An aspartate on a loop of the target, a gamma-glutamylcyclotransferase AIG2-like domain-containing protein, meets three basic side chains of the starting binder, a 113-residue nanobody. All structures here are computed, and whether a swap strengthens, weakens or preserves binding is likewise calculated rather than measured.

Target: MTTEIQPTLDRINEIVHTTNATDLVVHSLARDTLLLTGSFDHCYYHEFEIHFRGVVYIGLPIYGIDSPVFSIASDPIRHLYSHLELEPDEILFEIHHDPEFHGGHRYYVAAREIELVEGMVYYYVREDLKPGERIADWVGNGG

Starting binder: DVQLVESGGGLVQPGGSLRLSCAASESSLLLIPMAWYRQGPGEQRELVAVIRMGGKTKYADSVKGRFTISRDNAKNMVYLLMSNLRPEDTAVYYCNRGGRGPWGQGTQVTVSS

A model of the two together, with the target as the first chain:
């Protein structure tokens, strides 16, 4: 588990650009935590989780973020968002959707922390979990 | 919602080819991503290929280079061209809107060694 910002962004970008797990969706928003999940097949599993904590601004679609590049927004961009009145410890993250398709589109999240959790999380019951794999908490009971 | 009907499956020898078809019941569906899934005997259903509205495609590693997903928006059709088939490609194949909605009956592909 890492809380370092730039190494975390670098690792996310590595996973997205070296595997087929390139599709991001909003999994949940609870209190001030935004959870994005990355996968090839969101129907049946996710392969990594991106936790934004201390979230104060969310400017992205619920799904359809493809092959993104994550970065810290440049100072000029942060200035364009000055209306958010971000604290010094609040970071404006840029998520550059699908940059190779017509230059893509840029989305933003403002938060205090970002954390990456790698590992398969299956959305169905199975018996053959490898170390580090999990089954999603909501699987199992029919209610 | 759109009803999707799969066809084109059959028995084929290893190394053979098949083209699966997916017919949509409504003409406005093709503003959304479409996908092929498969389920082998005793296995969990898995995503095989996706085609997005703009034509961008993605494939499972196990089929990349052998399978091609395509769509014909005028006919409301999605296709999966399968080449160089292997016994492990034996499965029921389903067309779906990225895992949304009910699953149809699918179409059986059997690759006999």
């Amino acid at each position: 588990m890492t809380t370092e910002i730039q190494p975390t962004l670098d690792r996310i970008n590595e996973i997205v650009h070296t595997t087929n797990a390139t599709d991001l969706v909003v999994h949940s928003l609870a209190r001030d935590t935004l959870l994005l999940t990355g996968s090839f097949d969101h129907c049946y599993y996710h392969e990594f989780e991106i936790h934004f904590r201390g979230v104060v601004y969310i400017g992205l679609p619920i799904y359809g973020i493809d092959s993104p590049v994550f970065s810290i927004a440049s100072d000029p961009i942060r200035h364009l968002y000055s209306h958010l009145e971000l604290e010094p410890d609040e970071i404006l993250f840029e998520i550059h959707h699908d940059p190779e398709f017509h230059g893509g589109h840029r989305y933003y999240v403002a938060a205090r922390e970002i954390e990456l959790v790698e590992g398969m999380v299956y959305y169905y019951v199975r018996e053959d979990l490898k170390p580090g794999e999990r089954i999603a908490d909501w699987v199992g009971n029919g209610g | 919602d759109v009803q999707l009907v799969e066809s084109g499956g059959g028995l084929v020898q290893p190394g053979g080819s098949l083209r699966l078809s997916c017919a949509a019941s409504e003409s406005s569906l093709l503003l959304i991503p479409m996908a092929w899934y498969r389920q082998g005997p005793g296995e969990q259903r898995e995503l095989v290929a996706v085609i997005r509205m703009g034509g961008k495609t993605k494939y499972a590693d196990s089929v990349k280079g052998r399978f091609t997903i395509s769509r014909d928006n005028a006919k409301n059709m999605v296709y999966l061209l399968m080449s160089n088939l292997r016994p492990e490609d034996t499965a029921v194949y389903y067309c779906n809107r990225g895992g949304r909605g009910p699953w149809g009956q699918g179409t059986q592909v059997t690759v006999s060694s």

Numbering runs sequentially along each chain and follows no antibody scheme. The aspartate is target Asp66, which contacts Arg52, Lys56 and Lys58 in the binder's CDR2 loop. The binder's framework lies against target Phe40, Asp41, Tyr44 and Tyr124.

In round 1, modeling R52K stabilizes the predicted complex. The arginine rests against target Asp66, whereas the lysine forms a salt bridge with target Asp23. Binder Tyr37 also gains packing and a hydrogen bond with target Asp41, so the benefit may extend beyond the new charge pair. This variant becomes the current lead.

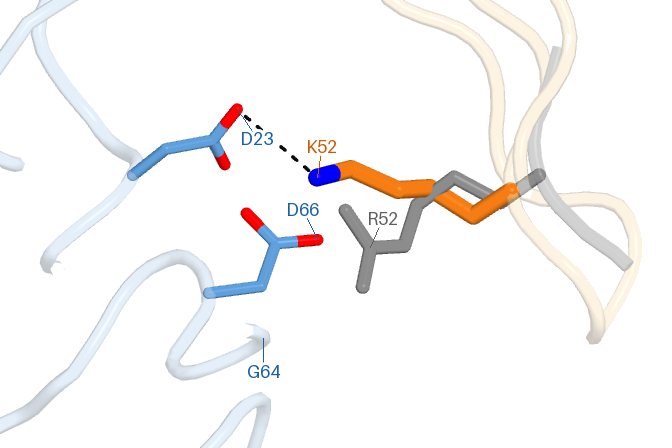
R52K is shown near target Asp23 and Asp66, with the old side chain gray, the new one orange and target residues blue. Only one of the repeated predictions is pictured each time, with dashes for its possible hydrogen bonds; the description keeps to bonds found in a majority of the models.

Round 2 makes L30S/G99Q, and predicted binding goes up. Binder position 30, in CDR1, has no stable target contact with either side chain. In CDR3, Gly99 only grazes target Cys43, while glutamine reaches lightly to Asp23 and the stretch from Phe40 to Cys43. That wider polar reach may help, but neither swap is tested alone. Both are carried forward.

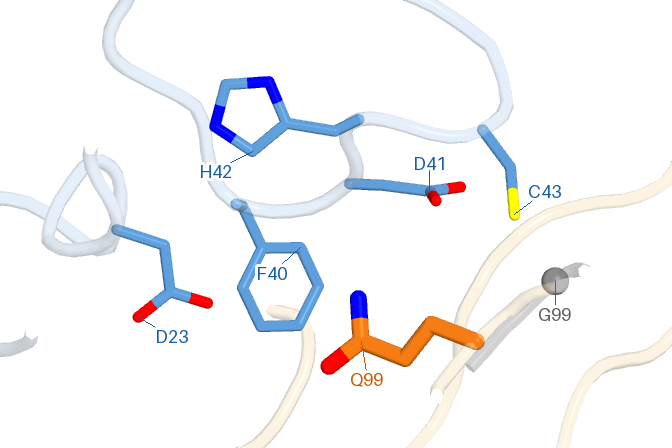
G99Q is shown with target Asp23 and Phe40 through Cys43.

With G54S/K56R/R100Q introduced in round 3, predicted affinity falls sharply. Binder Ser54 and Gln100 settle more closely against target Phe101 and Cys43, respectively. However, Arg56 keeps only the salt bridge to target Asp98, losing the lysine's bonds to Asp66 and Ser67, and binder Tyr37 releases target Asp41. The polar losses plausibly outweigh the added packing, and the current lead stands.

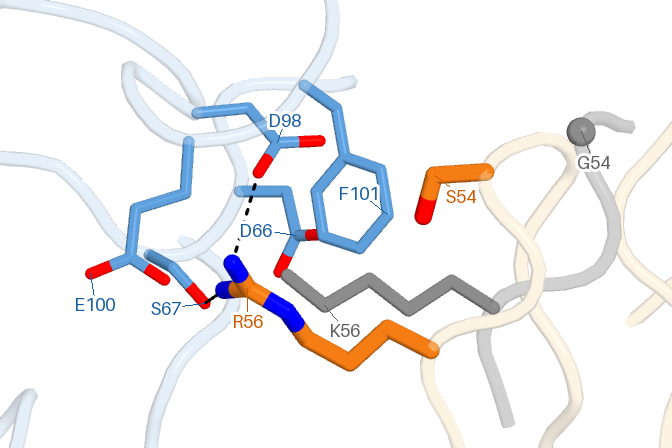
K56R and G54S are shown with target Asp66, Ser67, Asp98 and Phe101.

Round 4 tests K52Y/G54L/Y59R, and computed affinity registers far lower. Tyrosine removes the charge that pairs with target Asp23, leucine adds bulk beside target Phe101, and arginine replaces a ring that skims target Asn20 and Phe40. The variant cannot be placed reliably on the target, so its new contacts are unknown, and it is dropped.

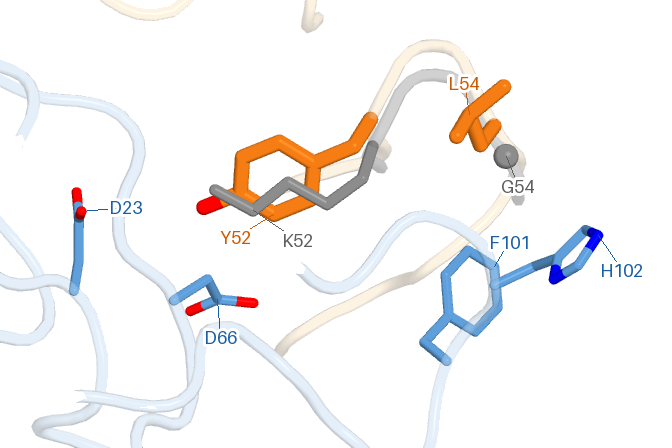
G54L and K52Y are shown with target Asp23, Asp66, Phe101 and His102.

When G54A/K56A/K58L is modeled in round 5, the complex is strongly destabilized. In the current lead, Lys56 bridges target Asp66 and Asp98, while Lys58 bridges target Asp23 and Asp66 and hydrogen-bonds to Thr22. Alanine and leucine side chains can make none of these bonds, which may be why no dependable binding arrangement emerges.

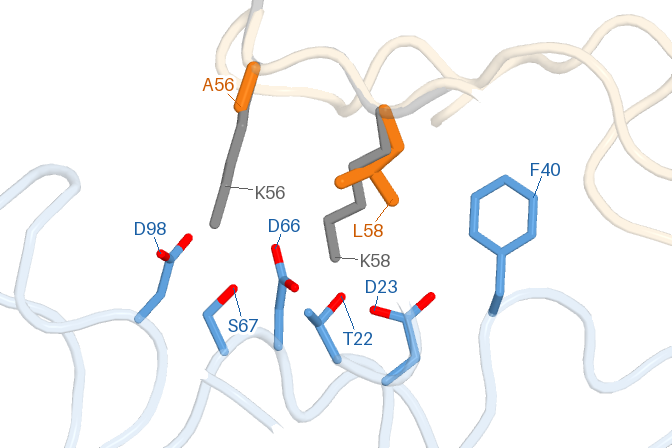
K58L and K56A are laid onto the earlier design's pose, near target Thr22, Asp23, Asp66 and Asp98.

Making G55L/K58R/G98R in round 6 sends predicted binding far down. Two binder glycines acquire large side chains, one at 55 beside target Phe101 and one at 98 that had no lasting contact. Arg58 preserves the charge facing target Asp23 and Asp66 but alters its shape. The modeled placement is too uncertain to single out a cause.

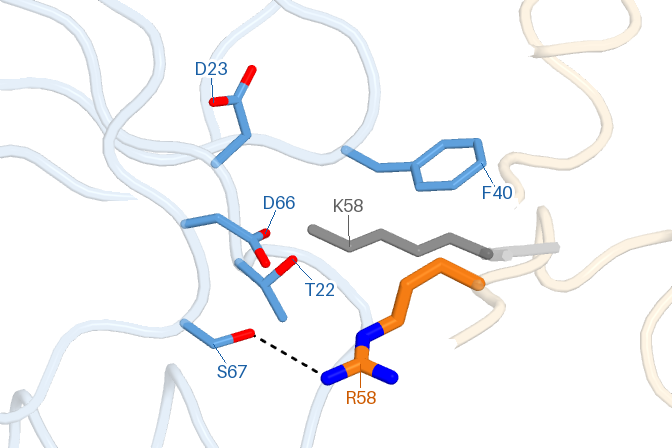
K58R is shown with target Thr22, Asp23, Phe40 and Asp66.

With K58Y/G98T in round 7, expected affinity drops steeply. Binder Tyr58 lies against target Thr22 and Phe40 but lacks the lysine's hydrogen bond and both salt bridges, while Thr98 finds no steady partner. Binder Leu47 gains a backbone hydrogen bond to target Asp41, but Tyr37 loses its hold on target Asp41 and Tyr44. Aromatic packing appears to be a poor substitute for charge between two aspartates.

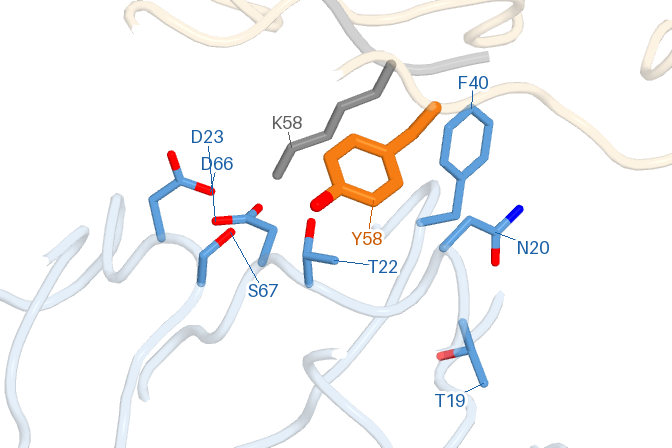
K58Y is shown with target Thr22, Asp23, Phe40 and Asp66.

For Y59R/Q99E in round 8, the affinity prediction is lower. Binder Arg59 makes a backbone hydrogen bond to target Asn20, but Glu99 retains only faint contact with target His42 and Cys43. Its negative charge may be unwelcome near target Asp23 and Asp41. Neither swap is kept.

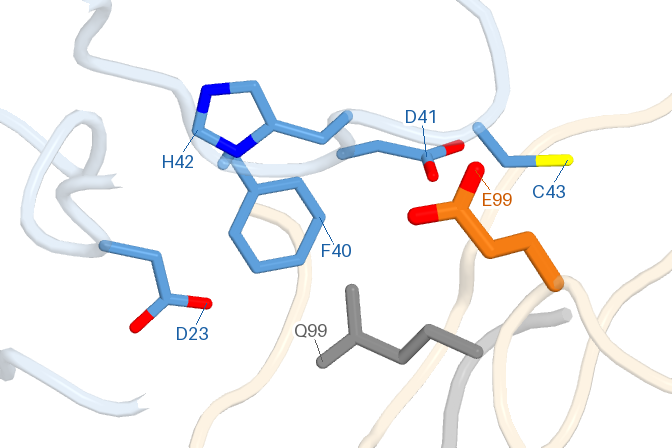
Q99E is shown with target Asp23, Asp41, His42 and Cys43.

Modeling M53R/K56R/Q99G in round 9 greatly destabilizes the predicted complex. Binder position 53 stays out of steady contact, and Gly99 gives up most of the glutamine's light contacts. Arg56 holds both salt bridges but loses the hydrogen bond to target Ser67, while binder Lys52 adds a bridge to target Asp66. Charge pairing alone therefore seems insufficient.

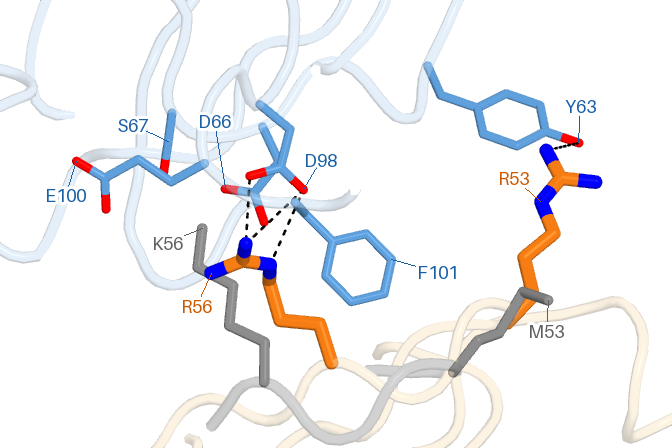
K56R and M53R are shown with target Tyr63, Asp66, Ser67 and Asp98.

Round 10 makes G54R/K58F/Q99Y, and predicted binding goes down heavily. Phenylalanine cannot reproduce the bonds from binder Lys58 to target Thr22, Asp23 and Asp66, and the other swaps enlarge residues that only brush the target. No trustworthy pose results, so the lost charge is a likely but unproven cause.

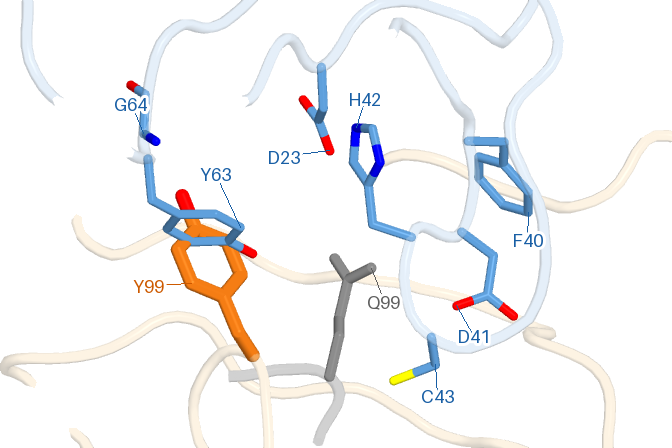
Q99Y is laid onto the earlier design's pose, near target Asp23, Phe40 through Cys43, and Tyr63.

With Y59D/G98W/R100P introduced in round 11, predicted affinity holds about steady. Unlike the glycine, binder Trp98 presses against target Asp23, His42 and Cys43 and hydrogen-bonds to Asp41. Pro100 sits closer on target Cys43, and Asp59 remains peripheral. Binder Lys52 adds a bridge to target Asp66, and Lys58 exchanges its bond to target Thr22 for contacts with Phe40. Binder Gln44 and Arg45, however, lose their packing against target Tyr44. Gains and losses may cancel, and the current lead is retained.

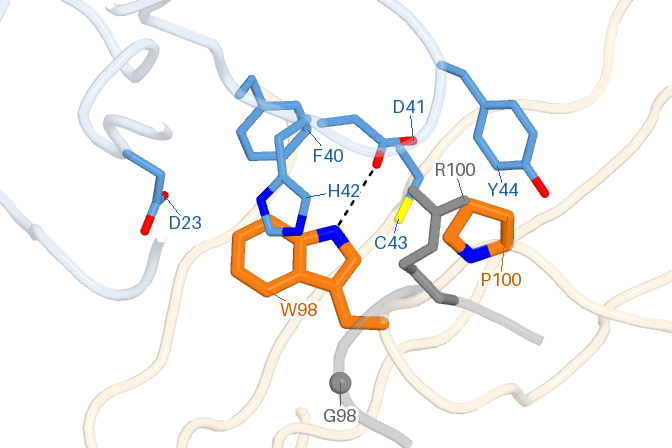
G98W and R100P are shown with target Asp23 and Phe40 through Tyr44.

Round 12 tests G55F/Q99K, and computed affinity registers much lower. Binder Phe55 loses the glycine's slight contact with target Phe101, Lys99 skims the same residues as glutamine, and Lys52 gains a bridge to target Asp66. These contacts do not explain so large a drop. The CDR2 backbone may need glycine's flexibility at 55.

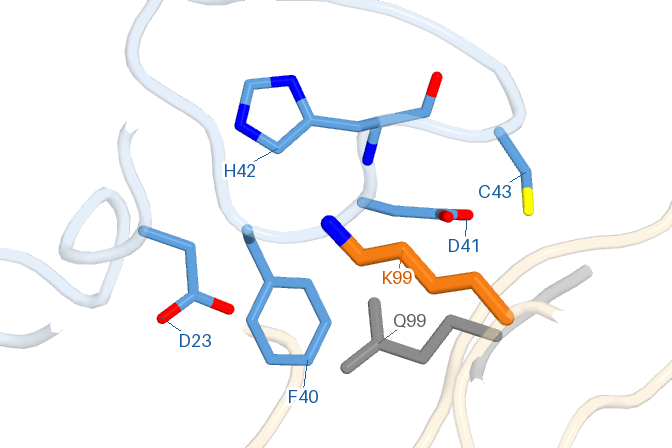
Q99K is shown with target Asp23 and Phe40 through Cys43.

When M53K/G54S/G101P is modeled in round 13, the complex is stabilized. Binder Ser54 nestles against target Phe101, which glycine only grazes, and Pro101 gains a light contact with target Cys43. Lys53, like the methionine, has no steady partner. A small side chain may fill space beside the aromatic ring, and proline may stiffen CDR3, but their contributions cannot be separated. All three swaps enter the current lead.

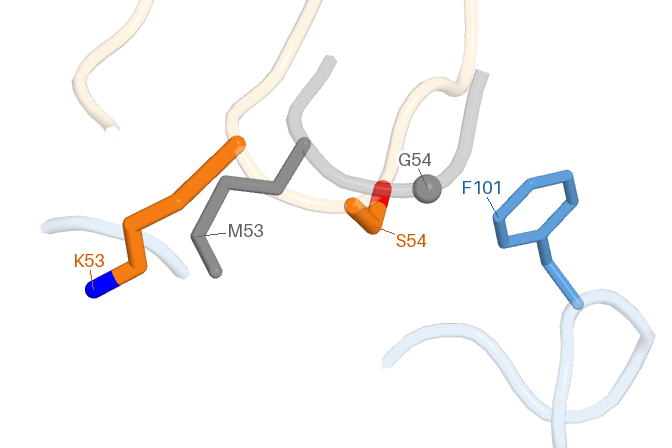
G54S and M53K are shown with target Phe101.

Making K52R/Q99W in round 14 lowers predicted binding. Binder Arg52 keeps the bridge to target Asp23 and adds one to Asp66, while Trp99 replaces glancing contacts with packing against target Cys43 and Tyr63. The contacts look richer and do not account for the decline. Both swaps are discarded.

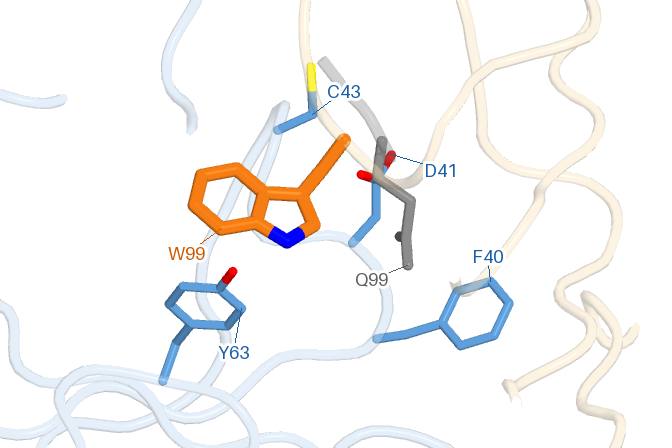
Q99W is shown with target Phe40, Asp41, Cys43 and Tyr63.

With S54G/P101I in round 15, expected affinity falls a long way. Binder Gly54 merely brushes target Phe101 and His102, and Ile101 loses the proline's touch on target Cys43, although Gln99 now leans on that cysteine. This suggests that Ser54, Pro101 or both matter to the current lead.

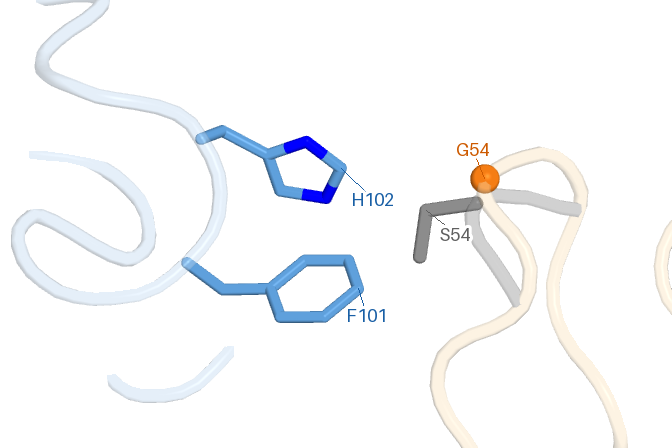
S54G is shown with target Phe101 and His102.

For K56N in round 16, the affinity prediction is down. Binder Lys56 bridges target Asp66 and Asp98, hydrogen-bonds to Ser67 and lies along Phe101. The shorter, neutral asparagine scarcely reaches the two aspartates. This single swap isolates the lysine's contribution, which probably depends on both length and charge.

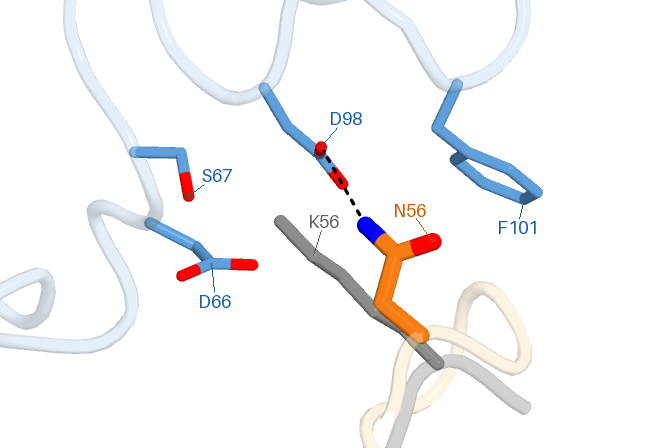
K56N is shown with target Asp66, Ser67, Asp98 and Phe101.

The best design overall comes from round 13 and carries L30S/R52K/M53K/G54S/G99Q/G101P. It is predicted to bind far better than the starting nanobody, with a confidently modeled interface.

Final binder: DVQLVESGGGLVQPGGSLRLSCAASESSLSLIPMAWYRQGPGEQRELVAVIKKSGKTKYADSVKGRFTISRDNAKNMVYLLMSNLRPEDTAVYYCNRGQRPPWGQGTQVTVSS

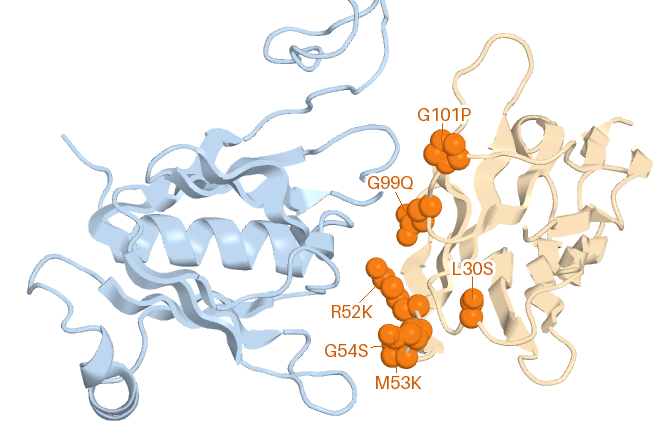
The final complex is shown with the target pale blue, the binder pale orange and the side chains that differ from the start as orange spheres.

Against this target, the predictions favor lysines at binder positions 52, 56 and 58, facing the acidic patch of target Asp23, Asp66 and Asp98 and hydrogen-bonding to Thr22 and Ser67. They also favor a small serine at 54 against target Phe101, together with neutral glutamine at 99 and proline at 101, although these are tested only in combination. The framework supplies much of the remaining interface: binder Tyr37, Gln44, Arg45 and Trp103 surround target Tyr44, binder Leu47 and Ala60 cover target Phe40, and binder Asp61 and Lys64 hydrogen-bond to target Asn20.

The predictions disfavor variants that replace any of the three lysines, even with arginine. Variants with bulky residues at 54 or 55, or with charged or aromatic residues at 99, also fare poorly, though always alongside other swaps. Extra contacts alone do not ensure better predicted binding, particularly when they cost existing bonds to the acidic patch.